# Substitutions in a nanobody against a YdhG-like domain-containing protein

The target was a YdhG-like domain-containing protein.

Target sequence: MKELKEKFKTIDEYIRTFPAEVQIELEKMKKTIQEVAPEATEAIRYQMPTFRLNNKNLVHFAAFKNHIGFYPIPSGIEAFKKELSLYKQGKGSVQFPLDKPVPYELVKKIVTFRVAENMKESKSGY

Starting nanobody, numbered sequentially along its chain: QVQLVESGGGLVQAGGSLRLSCAASGRTLDDYAVGWYRQAPGKQRELVAAIPFMGETDYGDFVKGRFTISRGNAKNTVYLQMNSLSVEDTAVYYCAAATYFDMYYGIFYASNIAYWGQGTQVTVSS

Predicted structure:
Amino acid sequence: MKELKEKFKTIDEYIRTFPAEVQIELEKMKKTIQEVAPEATEAIRYQMPTFRLNNKNLVHFAAFKNHIGFYPIPSGIEAFKKELSLYKQGKGSVQFPLDKPVPYELVKKIVTFRVAENMKESKSGY
Amino acid sequence: QVQLVESGGGLVQAGGSLRLSCAASGRTLDDYAVGWYRQAPGKQRELVAAIPFMGETDYGDFVKGRFTISRGNAKNTVYLQMNSLSVEDTAVYYCAAATYFDMYYGIFYASNIAYWGQGTQVTVSS
């Protein structure tokens, strides 16, 4: 029998594999996203916790050795470029160091933007 | 059956550079996490670099910023750019493709490695 490509089937299964202090931050990230996007569904994509809305990926997040990676896609990063300037970034990603408070209020703002963007895309009928 | 073929090894003087490539026969690598390992005579195989399906690349501590792993434009190829080589880098270098890479701990589990290459010799002379 072949091994599954994805090690985890749910976000809760993913979170449980980490040390307790990392689980606390991952749970906060999950709850922050759920609060802003209550109709988003949970998934695992690219081996990462993922929230989906209107049949599209909304955001991803994951634990790394020294940071939480947050992936609101390129438009989410660009829209908050100034507020994110203190953090390491990629085209669609930002790193929140674990030795400092994770900025969950900023995460709320970014996810709110992504929800609004996602809803506009769905109304355009594609 | 998929085979991974490493190339680009050889003899180089200290301070020099080499670019290793890992090519899959008849299959793409974009569905796998890929790692480069090395093994010097009498030593255990050690992780040099890893590139996940999505997310950040990771490196062994001894790399110290000298090497870069990347995916090629061809979906069946991964590269290791090695700069500022020293005698301690002399080893056989192997690529591996895995169904999972643990981004938090920076490791591959043996049970998740689907394919190994045959290896390419890198020899650094002083």

All structures and binding effects described here were predicted by a model, and none was measured in a laboratory.

## Round 1: M54L, E56Y and N112D

In the nanobody's CDR2 loop, Met54 lay against target Tyr46, Met48, His60 and Tyr71, while Glu56 touched target Phe64 and hydrogen-bonded to Gln95. Asn112, in CDR3, had no stable partner. With the three substitutions, computed binding went up sharply, and this became the best design so far.

Asp112 formed a salt bridge with target Lys7, Tyr56 rested on target Phe64, and Leu54 made no lasting contact. The nanobody also shifted, and its Tyr100 left target Gln47. The new charge pair plausibly helped, although this round could not separate the substitutions.

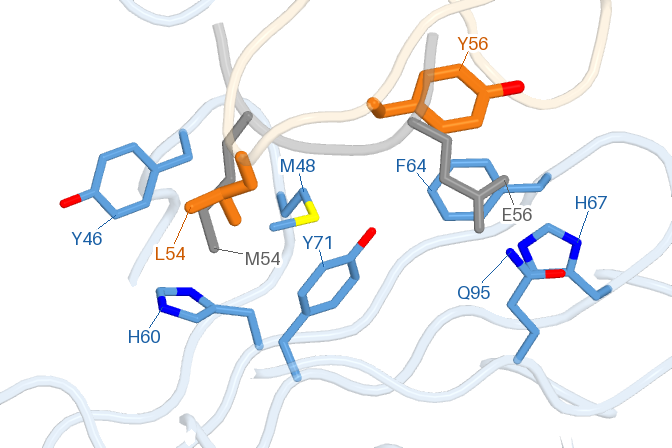
M54L and E56Y, with old side chains in gray, new ones in orange and target residues, including Tyr46, Phe64 and Gln95, in blue. In every panel, a dashed line is a polar contact in that particular model; a bond that most other predictions lack is treated as absent in the text.

## Round 2: Y115N

Tyr115 in CDR3 only grazed target Lys2. Computed binding was essentially unchanged with asparagine, which was not kept. Asn115 had no regular partner, while nanobody Tyr100 regained target Gln47. The ring at 115 apparently contributed little.

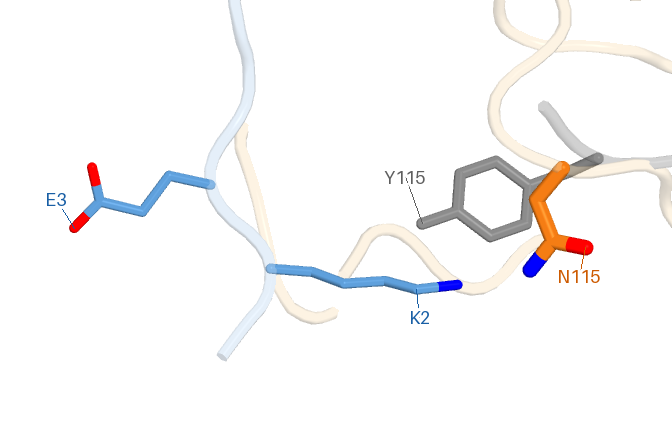
Y115N beside target Lys2 and Glu3.

## Round 3: F101I, Y104W and Y105M

Within CDR3, Phe101 brushed target Gln47, Tyr105 leaned on target Pro19, and Tyr104 nestled among target Phe18, Pro19, Val22, Ala63, Phe64 and Lys65. The combination was computed to be strongly unfavorable and was discarded. The model could not place the nanobody reliably. Tryptophan may have fitted the tyrosine's pocket poorly, but two other aromatic rings were lost at the same time.

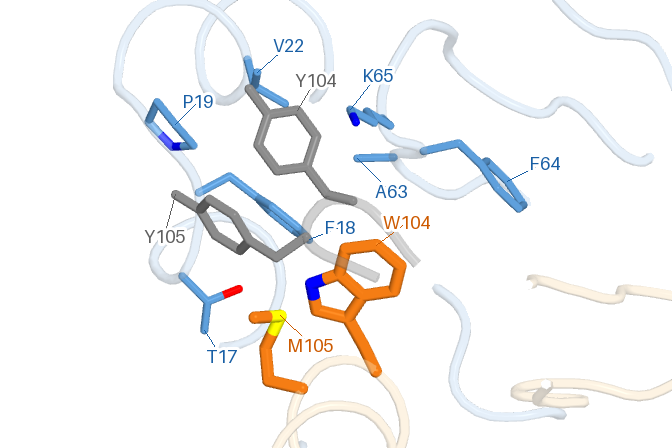
Y104W and Y105M laid onto the earlier pose, near target Phe18, Pro19, Val22 and Phe64.

## Round 4: M103N

Met103 in CDR3 contacted target Met48 and Phe64, and its backbone hydrogen-bonded to that of target Lys65. By the model, the asparagine variant was far less likely to bind, so methionine stayed. No dependable complex emerged. A short, polar amide was probably a poor replacement for a flexible hydrophobic chain on this nonpolar patch.

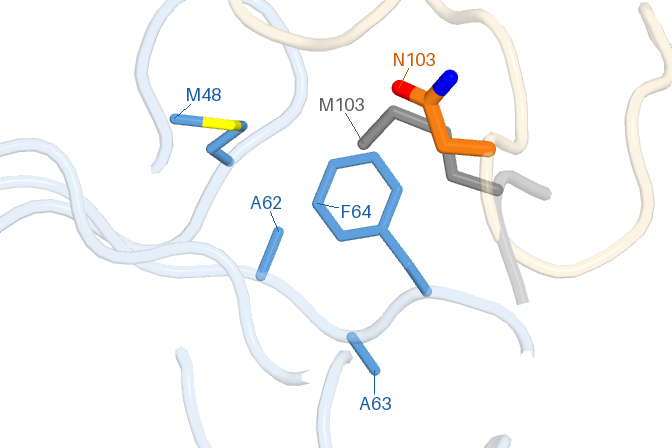
M103N with target Met48, Ala62, Ala63 and Phe64.

## Round 5: F53Y, T99I and M103P

Phe53 in CDR2 rested on target Tyr46. In CDR3, Thr99 skimmed target Leu4, Lys5 and Gln47, and Met103 engaged target Met48, Phe64 and Lys65. Computed binding went down steeply, and the set was dropped. The binding orientation became uncertain. Proline constrains a loop and lacks a backbone NH, making it a reasonable suspect, though it was not tested alone.

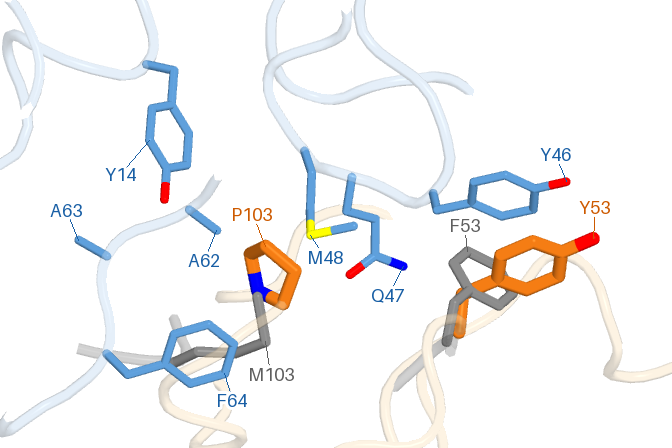
M103P and F53Y overlaid on the earlier pose, with target Tyr46, Met48 and Phe64.

## Round 6: D112Y

Nanobody Asp112 held the salt bridge to target Lys7. Tyrosine here was computed to be highly unfavorable and was rejected. The prediction gave no trustworthy contacts, but removing the charge while adding a bulky ring could explain the loss.

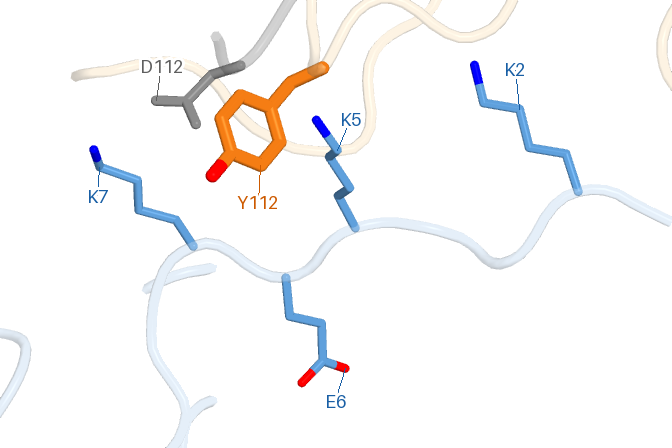
D112Y near target Lys2, Lys5, Glu6 and Lys7.

## Round 7: D112N

The same aspartate, paired with target Lys7, was returned to the starting asparagine. Computed binding went down, so Asp112 remained. Asn112 still touched the lysine and hydrogen-bonded to it. Because aspartate and asparagine are nearly the same size, the comparison suggested that the negative charge itself mattered.

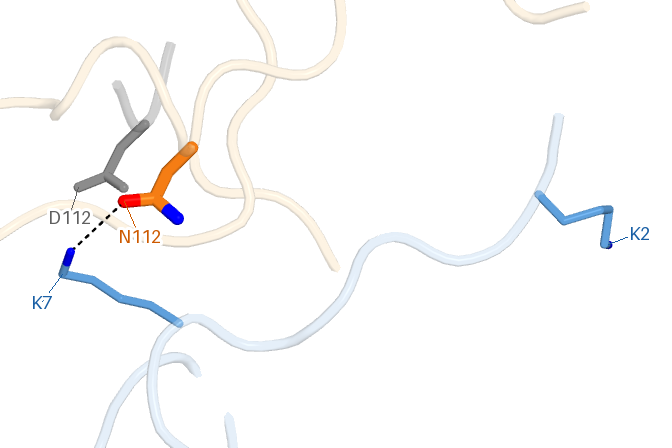
D112N with target Lys2 and Lys7.

## Round 8: I113Y

Ile113 in CDR3 made only glancing contact with target Lys2. Tyrosine left the nanobody much less likely to bind, by the model, and was not retained. No clear binding arrangement was found. So faint an original contact did not explain the result; perhaps isoleucine supported the loop's shape.

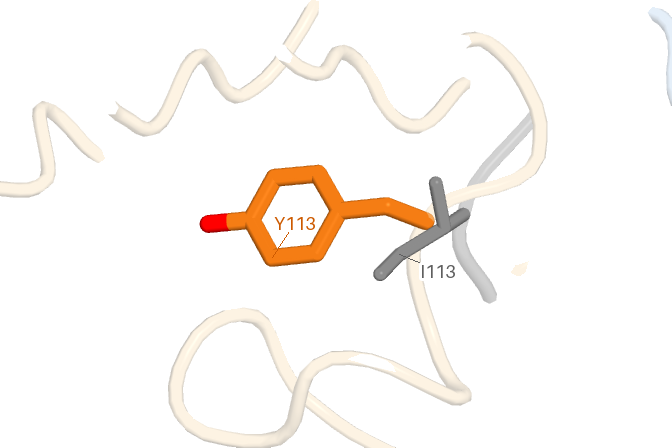
I113Y laid onto the earlier pose, with no target residue close enough to draw.

## Round 9: F53Y, Y100I and S111G

Nanobody Phe53 touched target Tyr46. In CDR3, Tyr100 lay against target Lys7 and Phe8, and Ser111 shared a backbone hydrogen bond with target Lys2. The three substitutions were computed to be very unfavorable and were set aside. The model did not settle on a complex. Isoleucine may have lacked the reach of the tyrosine ring, but no single substitution could be blamed.

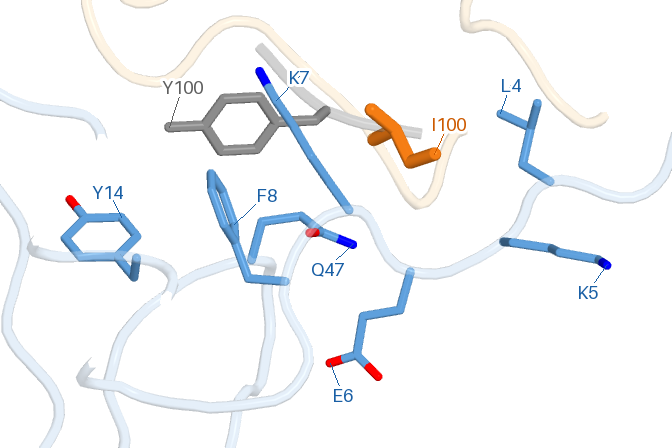
Y100I among target residues including Lys7, Phe8 and Gln47.

## Round 10: Y56R

Tyr56 in CDR2 sat against target Phe64. With arginine, computed binding went down, and tyrosine stayed. Arg56 found no steady partner, although nanobody Thr99 gained a backbone hydrogen bond to target Gln47. Losing the phenylalanine contact was a likely cost.

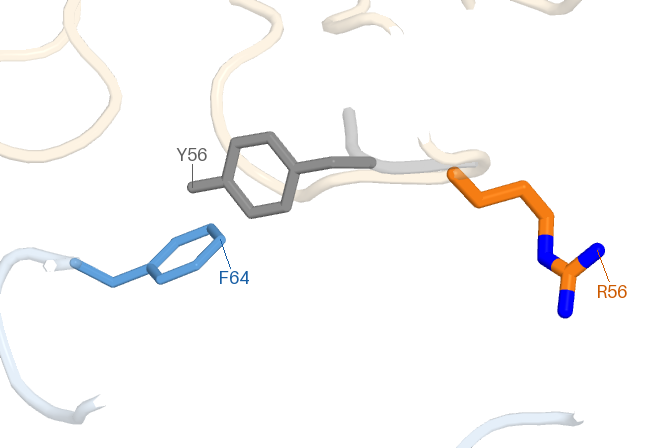
Y56R beside target Phe64.

## Round 11: F53I, Y104M and S111D

Nanobody Phe53 met target Tyr46, Tyr104 filled the pocket around target Phe18 and Phe64, and Ser111 bonded to target Lys2. By the model, this variant was far less likely to bind, and it was dropped.

Most contacts survived. Ile53 touched target Tyr46 and Gln47, Met104 kept every pocket partner except target Lys65, and Asp111 preserved the backbone bond. Nanobody Thr99 and Phe101 even gained backbone hydrogen bonds to target Gln47. The contacts therefore did not account for so large a loss.

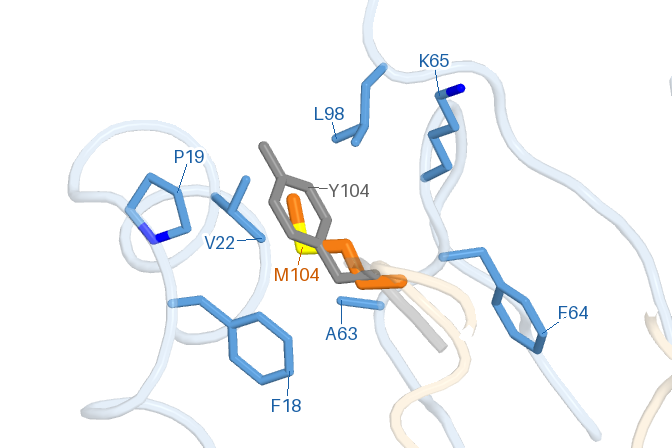
Y104M with target residues including Phe18, Pro19, Val22, Phe64 and Lys65.

## Round 12: Y32H, M103E and Y115Q

Tyr32 in CDR1 leaned on target Leu4. In CDR3, Met103 covered target Met48 and Phe64, and Tyr115 grazed target Lys2. Computed binding went far down, and none of the substitutions was kept. The nanobody's placement was unreliable. A charge on the nonpolar patch was a plausible cause, consistent with M103N, though the other substitutions may have contributed.

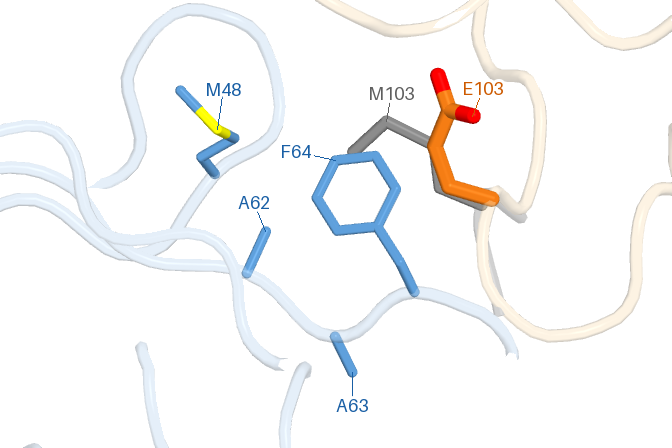
M103E near target Met48, Ala62, Ala63 and Phe64.

## Round 13: S111G

Ser111 in CDR3 was linked to target Lys2 by a backbone hydrogen bond. The glycine variant was about as likely to bind, by the model, and the best design so far stood. Gly111 had no persistent contact, suggesting that this bond was dispensable.

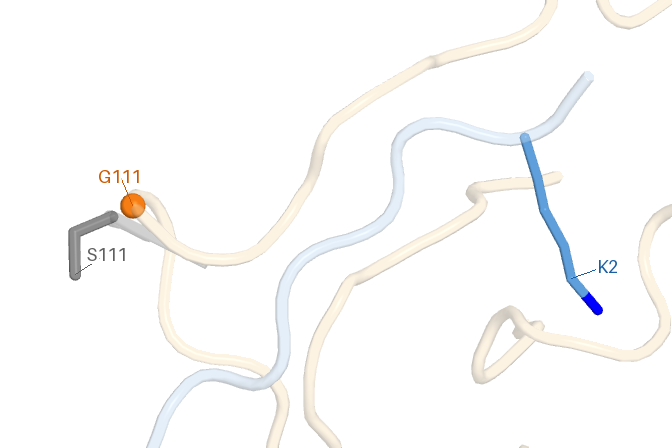
S111G beside target Lys2.

## Round 14: A98Y, Y104L and A114D

In CDR3, Ala98 and Ala114 lightly touched target Gln47 and Lys2, respectively, while Tyr104 occupied its pocket. Together the substitutions were computed to be strongly unfavorable, and they were discarded. No convincing complex was predicted. Leucine may have matched the pocket poorly, or the larger replacements for alanine may have disturbed the loop.

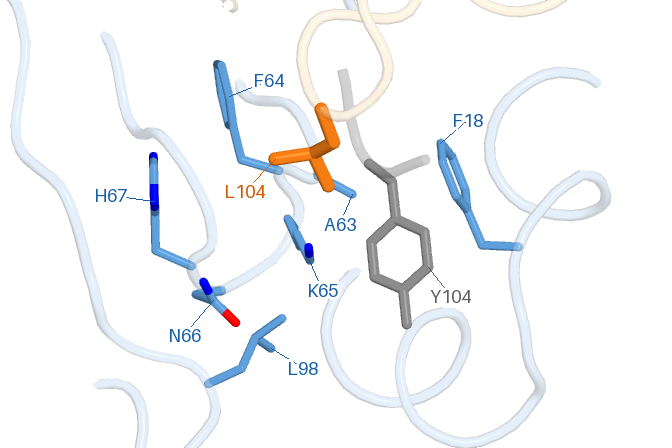
Y104L superimposed on the earlier pose, near target Phe18, Ala63, Phe64 and Lys65.

## Round 15: F53Y, Y56E and Y115W

Nanobody Phe53 and Tyr56 rested on target Tyr46 and Phe64, respectively, and Tyr115 brushed target Lys2. Computed binding went up, making this the best design so far.

Tyr53 reached target Gln47 as well as Tyr46. The restored Glu56 touched target Phe64 and Tyr71, hydrogen-bonding to the latter, while Trp115 still only skimmed target Lys2. Nanobody Leu54 gained contact with target His60, and nanobody Thr99 and Tyr100 engaged target Gln47. Asp112 lost its close packing against target Lys7. A better seating of CDR2 may have explained the gain, but the individual contributions were unresolved.

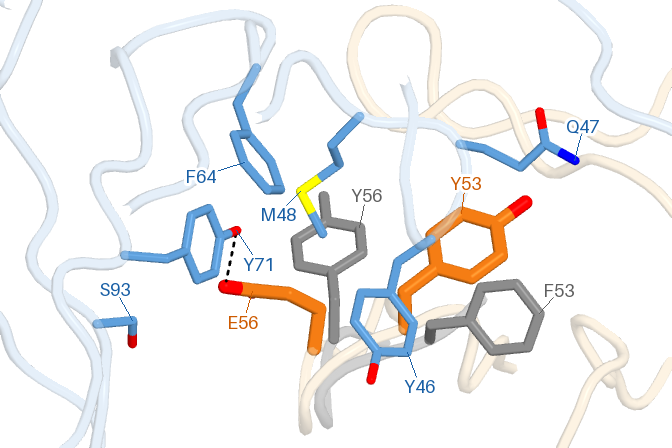
F53Y and Y56E with target residues including Tyr46, Gln47, Phe64 and Tyr71.

## Round 16: E56M, Y104I and I113Y

Nanobody Glu56 contacted target Phe64 and Tyr71, Tyr104 sat in its pocket, and Ile113 now had a backbone hydrogen bond to target Lys2. The model rated the variant much less likely to bind, and it was rejected. Its position on the target was undetermined. I113Y had already been costly alone, and losing the glutamate's hydrogen bond and the pocket's ring may have added to that.

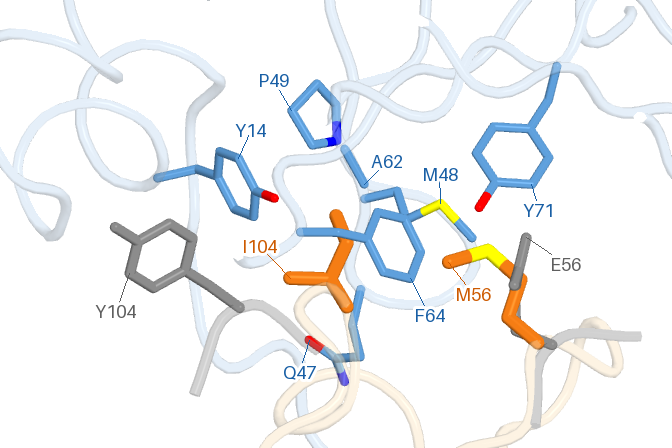
Y104I and E56M laid onto the earlier pose, near target Met48, Phe64 and Tyr71.

## Round 17: A110E

Ala110 in CDR3 just reached target Lys2. Glutamate was computed to be highly unfavorable, so alanine stayed.

Glu110 found no stable partner. Nanobody Glu56 traded target Tyr71 for a hydrogen bond to Gln95, Ile113 lost its bond to target Lys2, and Asp112 regained packing against target Lys7. These scattered changes suggested that the larger, charged side chain altered how the nanobody sat.

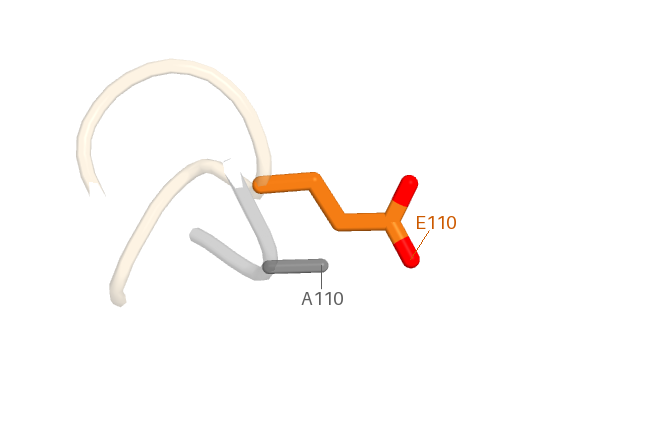
A110E, with no target residue near enough to be shown.

## Round 18: D58F

Asp58 in CDR2 had no consistent contact with the target. Phenylalanine made the nanobody more likely to bind, by the model, and was kept. Phe58 settled against target Phe64, while nanobody Met103 lost contact with target Met48. The added aromatic packing probably outweighed that loss.

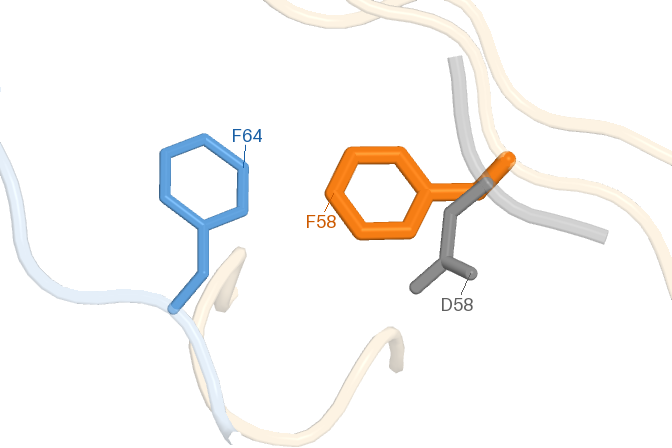
D58F beside target Phe64.

## The final design: F53Y, M54L, D58F, N112D and Y115W

Round 18 gave the best design overall: QVQLVESGGGLVQAGGSLRLSCAASGRTLDDYAVGWYRQAPGKQRELVAAIPYLGETFYGDFVKGRFTISRGNAKNTVYLQMNSLSVEDTAVYYCAAATYFDMYYGIFYASDIAWWGQGTQVTVSS

Its computed binding was far above that of the start, and its interface was predicted with confidence.

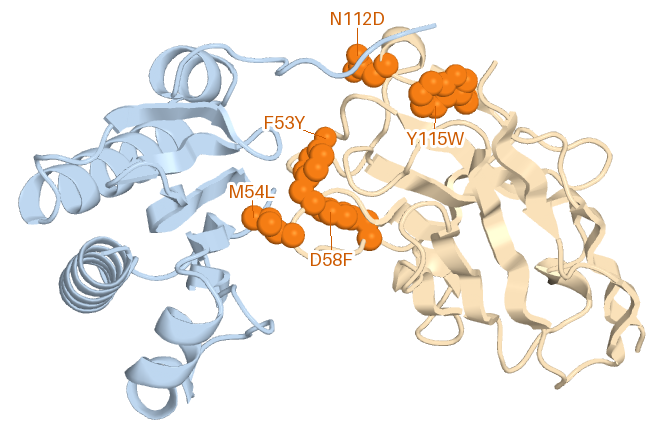
The final complex, with the target in pale blue, the nanobody in pale orange and side chains that differ from the start as orange spheres.

## What this target wanted from a binder

In CDR3, the predictions favored hydrophobic Met103 against target Phe64 and negatively charged Asp112 opposite target Lys7, both supported by single substitutions. They also favored designs with Tyr104 in the largely nonpolar pocket around target Phe18 and Val22, and Tyr100 against target Lys7, Phe8 and Gln47. Every replacement of these tyrosines fared badly, though always alongside other substitutions.

In CDR2, the predictions favored an aromatic ring at 58, again on target Phe64. The preferred combination also placed Tyr53 on target Tyr46 and Gln47, Leu54 among target Tyr46, Met48, His60 and Tyr71, and a hydrogen-bond acceptor, Glu56, beside target Tyr71.

The predictions argued against polar or charged residues at nanobody position 103, loss of the charge at 112, arginine at 56, glutamate at 110 and tyrosine at 113. Glycine at 111 and asparagine at 115 were tolerated, but the results at 110 and 113 showed that a residue with little target contact was not necessarily free to change.